# Substitutions in a nanobody directed at cysteine-rich CPCC

The starting design was a nanobody (VHH) that lay against cysteine-rich CPCC, a protein from Bacillaceae, using a framework face as well as its CDR loops. None of these binders was made or assayed, and all structures and outcomes are computed.

Target sequence, possibly one domain of the protein: MLKEVCKCEFTNSFKLEADLVADPIWCNVCGWNLEIEDFPLSDKLREELLQWVSEYGKWIDLETDSLKENGLKQQENHNEKGLQLFQEVKKQLGEKYPIIFVPTTPY

Starting nanobody: EVQLVESGGGVVQPGRSLRLSCAASGFTFSSYVMHWVRQAPGKGLEWIGNIYLKRYPRYNPSLKSLVTISRDDSTNTLYLQMNSLRAEDTAIYYCARSPDAGGGGKLDYWGKGTLVTVSS

Folding the sequences together gives this model.
Amino acid sequence: MLKEVCKCEFTNSFKLEADLVADPIWCNVCGWNLEIEDFPLSDKLREELLQWVSEYGKWIDLETDSLKENGLKQQENHNEKGLQLFQEVKKQLGEKYPIIFVPTTPY
Amino acid sequence: EVQLVESGGGVVQPGRSLRLSCAASGFTFSSYVMHWVRQAPGKGLEWIGNIYLKRYPRYNPSLKSLVTISRDDSTNTLYLQMNSLRAEDTAIYYCARSPDAGGGGKLDYWGKGTLVTVSS
Repeated sequence: MLKEVCKCEFTNSFKLEADLVADPIWCNVCGWNLEIEDFPLSDKLREELLQWVSEYGKWIDLETDSLKENGLKQQENHNEKGLQLFQEVKKQLGEKYPIIFVPTTPY
Repeated sequence: EVQLVESGGGVVQPGRSLRLSCAASGFTFSSYVMHWVRQAPGKGLEWIGNIYLKRYPRYNPSLKSLVTISRDDSTNTLYLQMNSLRAEDTAIYYCARSPDAGGGGKLDYWGKGTLVTVSS
């Protein structure tokens, strides 16, 4: 049985952020990666978000820890798509789940 | 099978530093996000942070200035460096692993933990 690790029982501050091997919603208080299925999002939006995070980091050469050719543009495009999805996330969650968007910064 | 073994715990005085280790076996260590979690006496679990790429650890903001997470994929070892220890840092410290299919609120394997007691 997996234990619940985020002890912010009153967490009402979230962030939408992509990272490697992670769901896109995080607790903005303790930093724990949250289960996207626990949020009242449509199945379509959830699938779009999971696809969006699955594309995270394709512009990074993981061996050298540096941007690939044209990586800055790819990162910017990923952030733009994330911001578009964020608007719909904010709309579906309403005021009950205050959320911010955290874009990936340049390497 | 999958094993995670923490070490380095013990009794330390306040203000001192301590480095914990977690030896991993039974899986491709470099392919997994690894975490540190602690549990103080009578309290719930508190996520300390995680690491996937060795240059990009993530931390609980309340602990970020006190801890450093690192990993050595050549020796399958996860590390937690703790500085300026306080009595409230007394806890059992666990290393744990995310599932390979993505994380989100799940840790699938845990070590037994190592006890750190900060006491005069």

Numbering runs sequentially along each chain and follows no antibody scheme. In CDR2, Tyr52 and Leu53 covered a hydrophobic patch formed by target Leu20, Val21 and Leu62, while Arg55 and Arg58 paired with acidic residues. Framework Trp47 and CDR3 Leu107 leaned on target Trp32, and the backbone of a glycine-rich stretch of CDR3 hydrogen-bonded to target Asn33. Each variant was compared with the reference, meaning the best design up to that point.

## Gly105→Thr

Gly105→Thr in CDR3 lowered predicted affinity. The glycine had formed a main-chain hydrogen bond with target Asn33, whereas threonine packed against Asn33 and Leu34 without that bond. The new packing, which came with small changes around CDR2, apparently did not make up for the loss.

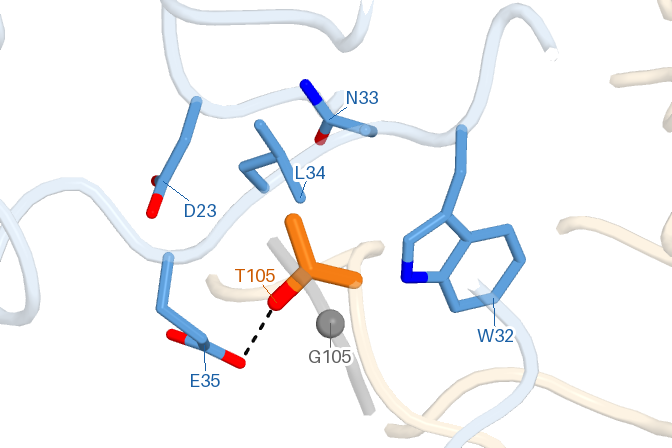
Gly105→Thr near target Trp32, Asn33 and Leu34, with the old side chain gray, the new one orange and target residues blue. Only one of the repeated predictions is pictured each time, with dashes for its possible hydrogen bonds; the text goes by what most predictions agree on, which may be fewer bonds.

## Arg58→Leu

Predicted affinity was far lower with Arg58→Leu in CDR2. Arginine had formed salt bridges with target Glu17 and Asp19 and rested against Trp26, despite the like charge of nearby target Lys15. Leucine cannot pair with carboxylates, which may be why no reliable binding mode emerged.

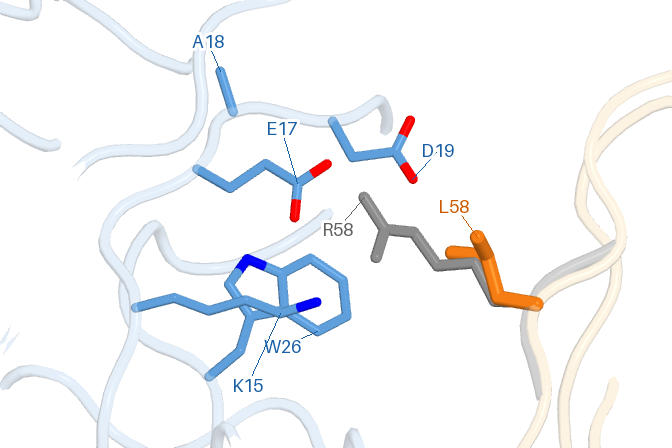
Arg58→Leu laid onto the earlier pose, beside target Lys15, Glu17, Asp19 and Trp26.

## Arg58→Gly

Arg58→Gly also gave much lower predicted affinity. Glycine offered neither a charge for target Glu17 and Asp19 nor a side chain for Trp26, and the nanobody could not be placed with confidence. Since leucine had fared badly too, hydrophobic bulk alone seemed insufficient here.

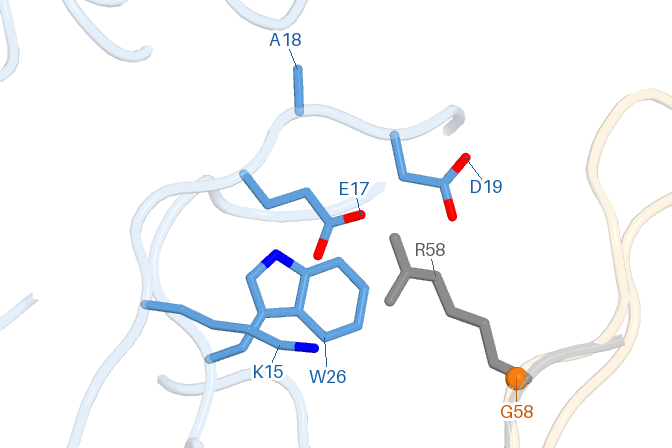
Arg58→Gly superimposed on the earlier pose, near target Glu17, Asp19 and Trp26.

## Lys106→Arg

Lys106→Arg in CDR3 left predicted affinity about the same. Arginine kept the lysine's contact with target Leu2 but lost its salt bridge to Glu35, suggesting that this ion pair contributed little. Lysine was retained.

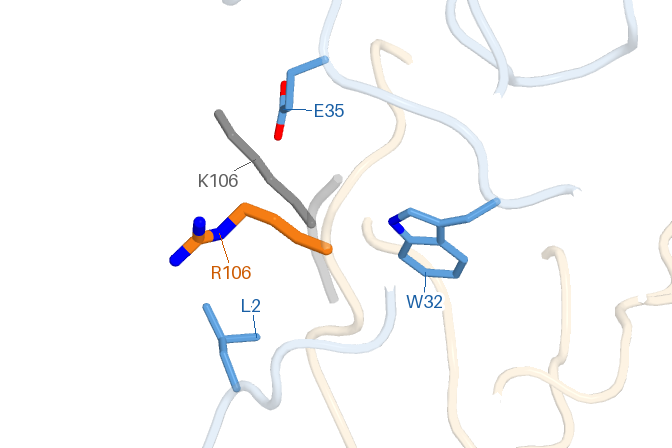
Lys106→Arg with target Leu2, Trp32 and Glu35.

## Tyr59→Phe

With Tyr59→Phe in CDR2, predicted affinity hardly moved. Either ring only grazed target Cys30, so the hydroxyl probably had little role at the interface. The starting design remained the reference.

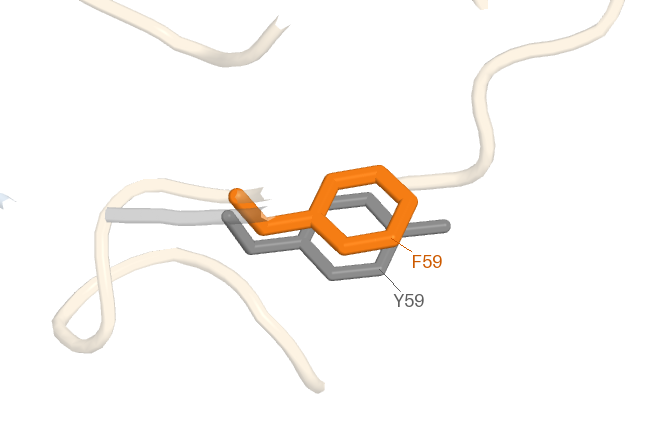
Tyr59→Phe, with no target residue close enough to be drawn.

## Tyr56→Ser

Tyr56→Ser in CDR2 raised predicted affinity, and this variant became the reference. The binder's tyrosine had leaned on target Tyr107, while serine merely brushed Asp65. Next door, binder Arg55 gained a hydrogen bond to the target's own Tyr56. Binder Leu45 also picked up target Val5, and Leu53 lost target Leu20. The smaller residue may have helped by giving Arg55 room to settle.

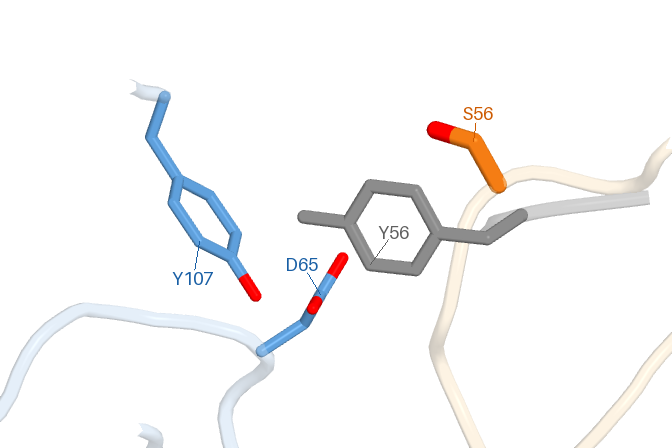
Binder Tyr56→Ser beside target Asp65 and Tyr107.

## Gly103→Ala

Predicted affinity was essentially unchanged by Gly103→Ala in CDR3, which was not kept. Both residues only skimmed target Val21, Asp23 and Asn33, and the added methyl group found no substantial contact.

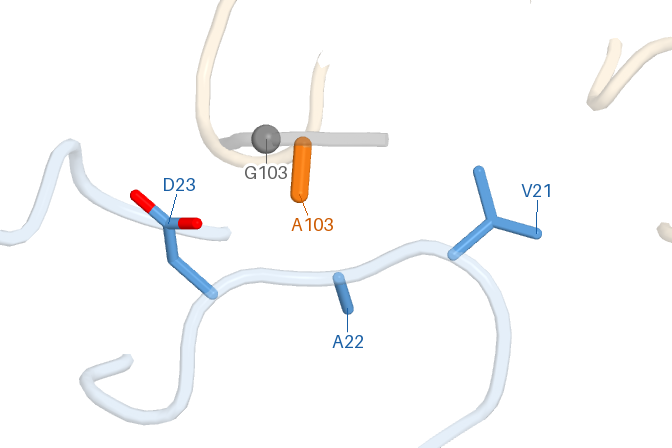
Gly103→Ala near target Val21, Ala22 and Asp23.

## Leu53→Phe

Leu53→Phe in CDR2 sharply lowered predicted affinity. Leucine had sat against target Leu62, but the phenylalanine variant had no dependable docking geometry. A larger, rigid ring may not fit this spot, although there were no trustworthy contacts to confirm that.

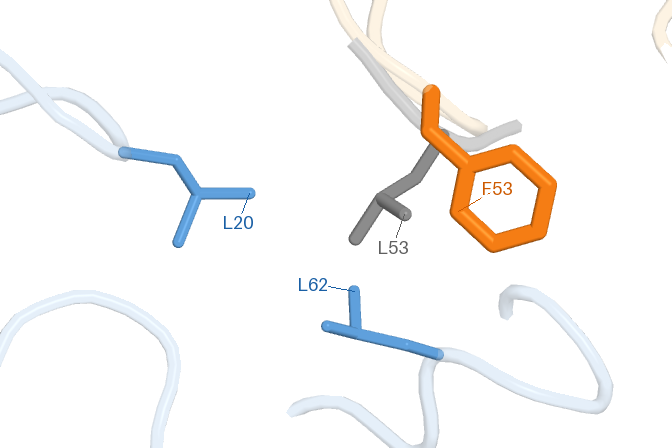
Leu53→Phe with target Leu20 and Leu62.

## Gly104→Thr

Predicted affinity was higher with Gly104→Thr in CDR3, which joined Ser56 in the reference. Just before this substitution, the glycine backbone had bonded to target Asp23. Threonine instead packed against target Val21 and Ala22 and hydrogen-bonded to Asn33 through both backbone and side chain. Binder Val33 lost its contact with Val21, and Gly105 rearranged its bond to Asn33. Threonine's methyl and hydroxyl groups plausibly suited a site where small hydrophobic residues adjoin an amide.

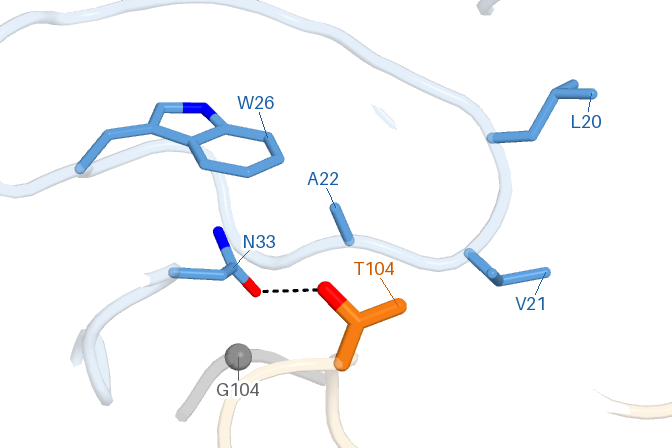
Gly104→Thr near target Val21, Ala22 and Asn33, with the old binder laid onto the new pose.

## Arg55→Tyr

Arg55→Tyr in CDR2 brought a steep fall in predicted affinity. In the reference, arginine formed salt bridges with target Asp19 and Asp65, lay against Leu20 and hydrogen-bonded to target Tyr56 and Tyr107. A neutral ring presumably could not sustain this network, and the variant's placement was uncertain.

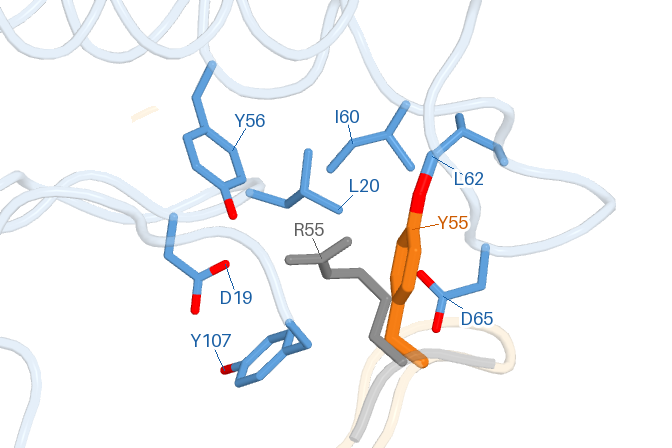
Arg55→Tyr among target Asp19, Leu20, Tyr56, Asp65 and Tyr107.

## Lys106→Arg alongside Ser56 and Thr104

On the updated reference, Lys106→Arg again made little difference to predicted affinity. Lysine now touched target Glu35 without a salt bridge, and arginine added one. Neither losing this ion pair earlier nor gaining it here seemed to matter, and lysine stayed.

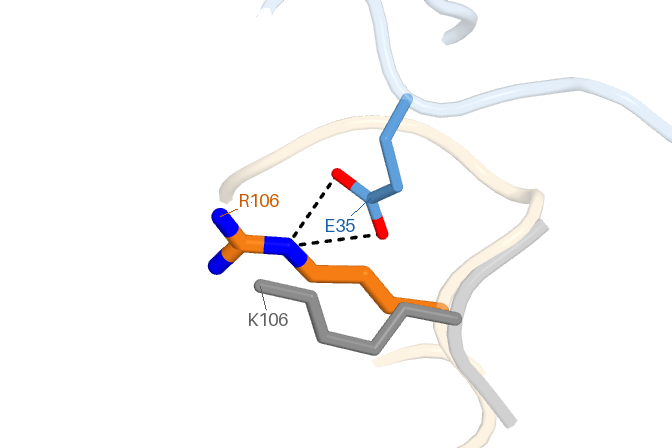
Lys106→Arg beside target Glu35.

## Ser56→Tyr

The reversion Ser56→Tyr made predicted affinity far lower. Where serine had scarcely reached target Asp65, tyrosine hydrogen-bonded to it and packed against Leu20 and Leu62. However, binder Arg55 lost its salt bridge to Asp19, its packing with Leu20 and its bond to target Tyr56. The ring appeared to gain its contacts at the expense of a more valuable neighbor.

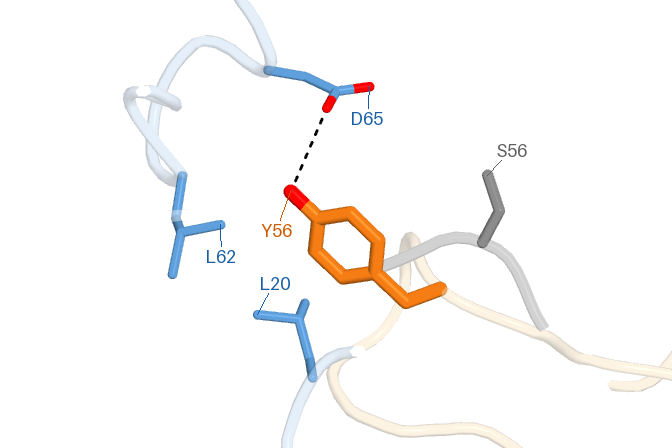
Ser56→Tyr near target Leu20, Leu62 and Asp65, with the old binder superimposed on the new pose.

## Tyr52→Leu

Predicted affinity dropped greatly with Tyr52→Leu in CDR2. Tyrosine had covered target Leu20 and Val21, and with leucine no convincing complex was obtained. The broad aromatic face may have provided a fit that a branched aliphatic group could not.

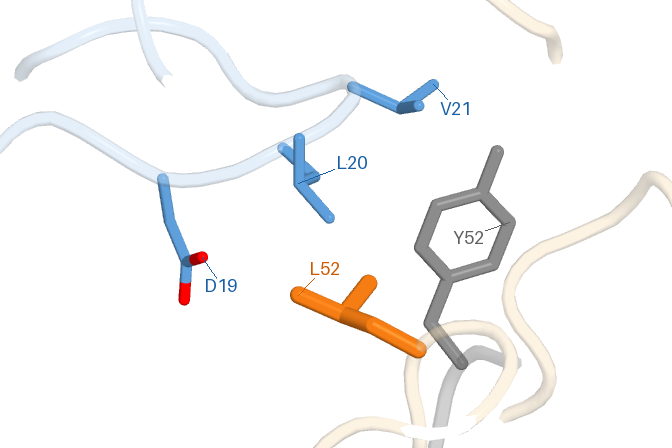
Tyr52→Leu with target Asp19, Leu20 and Val21.

## Gly105→Leu

Gly105→Leu resulted in much lower predicted affinity. The glycine's backbone bonds to target Trp32 and Asn33 gave way to packing against Val21, Ala22, Trp26 and Asn33. Binder Gly103 and Lys106 gained polar contacts, but Thr104 lost its hold on Val21 and its side-chain bond to Asn33. As with threonine, a side chain at 105 seemed to disturb the close approach of the CDR3 backbone.

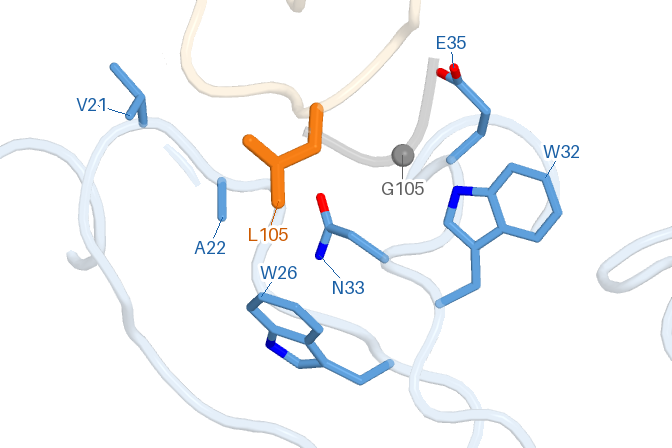
Gly105→Leu among target Val21, Ala22, Trp26, Trp32 and Asn33.

## Thr104→Tyr

With Thr104→Tyr, predicted affinity was far lower. Tyrosine kept contact with target Ala22 but gave up Val21 and the hydrogen bonds to Asn33, and binder Gly105 lost its bond to Asn33 too. The ring was probably too large to sit where threonine had.

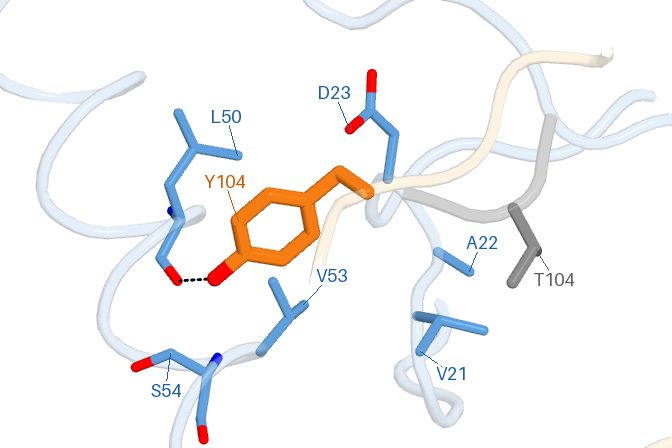
Thr104→Tyr near target Val21, Ala22 and Asp23, with the old binder laid onto the new pose.

## Arg55→Asn

Arg55→Asn caused a large drop in predicted affinity. A hydrogen bond to target Asp65 was all that replaced the arginine's network, and the nanobody shifted, altering contacts around target Leu20, Val21 and Asn33. Together with the tyrosine variant, this suggested that position 55 needed both reach and positive charge.

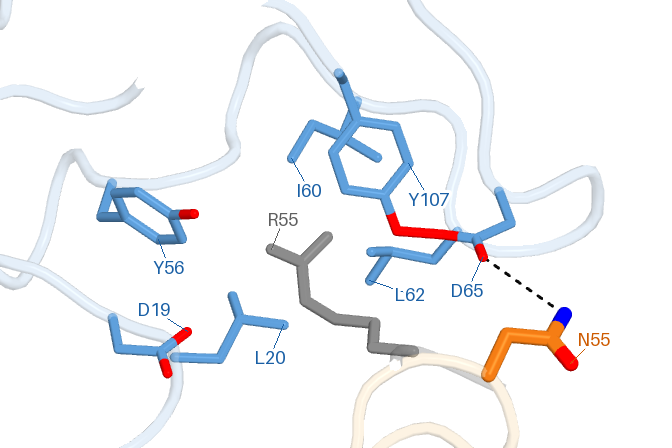
Arg55→Asn among target Asp19, Leu20, Tyr56, Asp65 and Tyr107.

## Thr104→Ser

Thr104→Ser lowered predicted affinity. Although serine retained a hydroxyl, the packing against target Val21 and Ala22 and the bonds to Asn33 dwindled to glancing contacts. Threonine's methyl group likely both supplied packing and helped orient the hydroxyl.

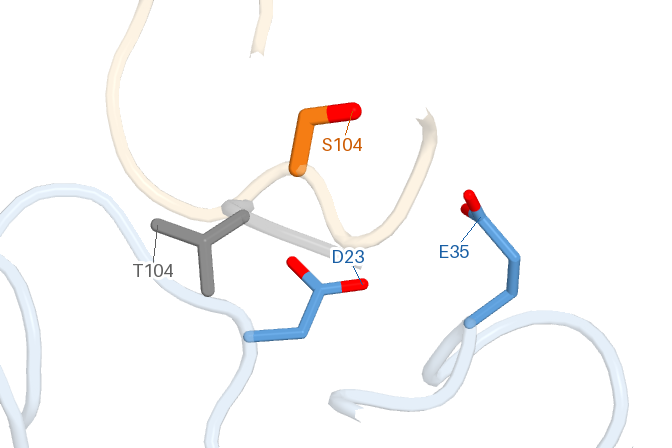
Thr104→Ser near target Asp23 and Glu35, with the old binder superimposed on the new pose.

## Tyr56→Ser/Gly104→Thr

The best design overall carried Tyr56→Ser/Gly104→Thr. Its predicted affinity was far higher than that of the starting nanobody, though the interface was modelled with only moderate confidence.

Final nanobody: EVQLVESGGGVVQPGRSLRLSCAASGFTFSSYVMHWVRQAPGKGLEWIGNIYLKRSPRYNPSLKSLVTISRDDSTNTLYLQMNSLRAEDTAIYYCARSPDAGGTGKLDYWGKGTLVTVSS

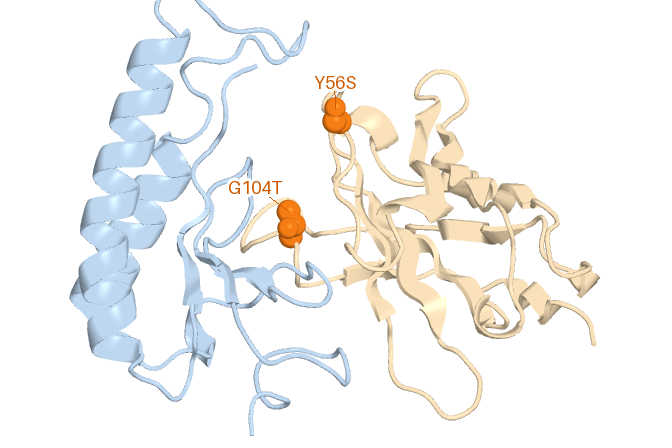
The whole final complex, with the target pale blue, the binder pale orange and the Tyr56→Ser/Gly104→Thr side chains as orange spheres.

## What this target wants from a binder

In CDR2, the predictions favored long, positively charged side chains facing the target's acids: Arg55 for Asp19 and Asp65, and Arg58 for Glu17 and Asp19. Beside them, they preferred aromatic Tyr52 over target Leu20 and Val21, aliphatic Leu53 against target Leu62, and a small serine at binder position 56.

In CDR3, they favored threonine at 104, spanning target Val21, Ala22 and Asn33, and glycine at 105, bonding through its backbone to target Trp32 and Asn33. Binder Leu45, Trp47 and Leu107 surrounded target Trp32 but were never varied, while positions 59, 103 and 106 tolerated conservative substitutions without benefit.

The predictions argued against replacing either arginine with a neutral residue, trading Tyr52 for leucine, trimming Thr104 to serine, or adding bulk at 53, 56, 104 or 105. Extra packing was a poor bargain when it came with the loss of Arg55's network or the CDR3 hydrogen bonds to target Asn33.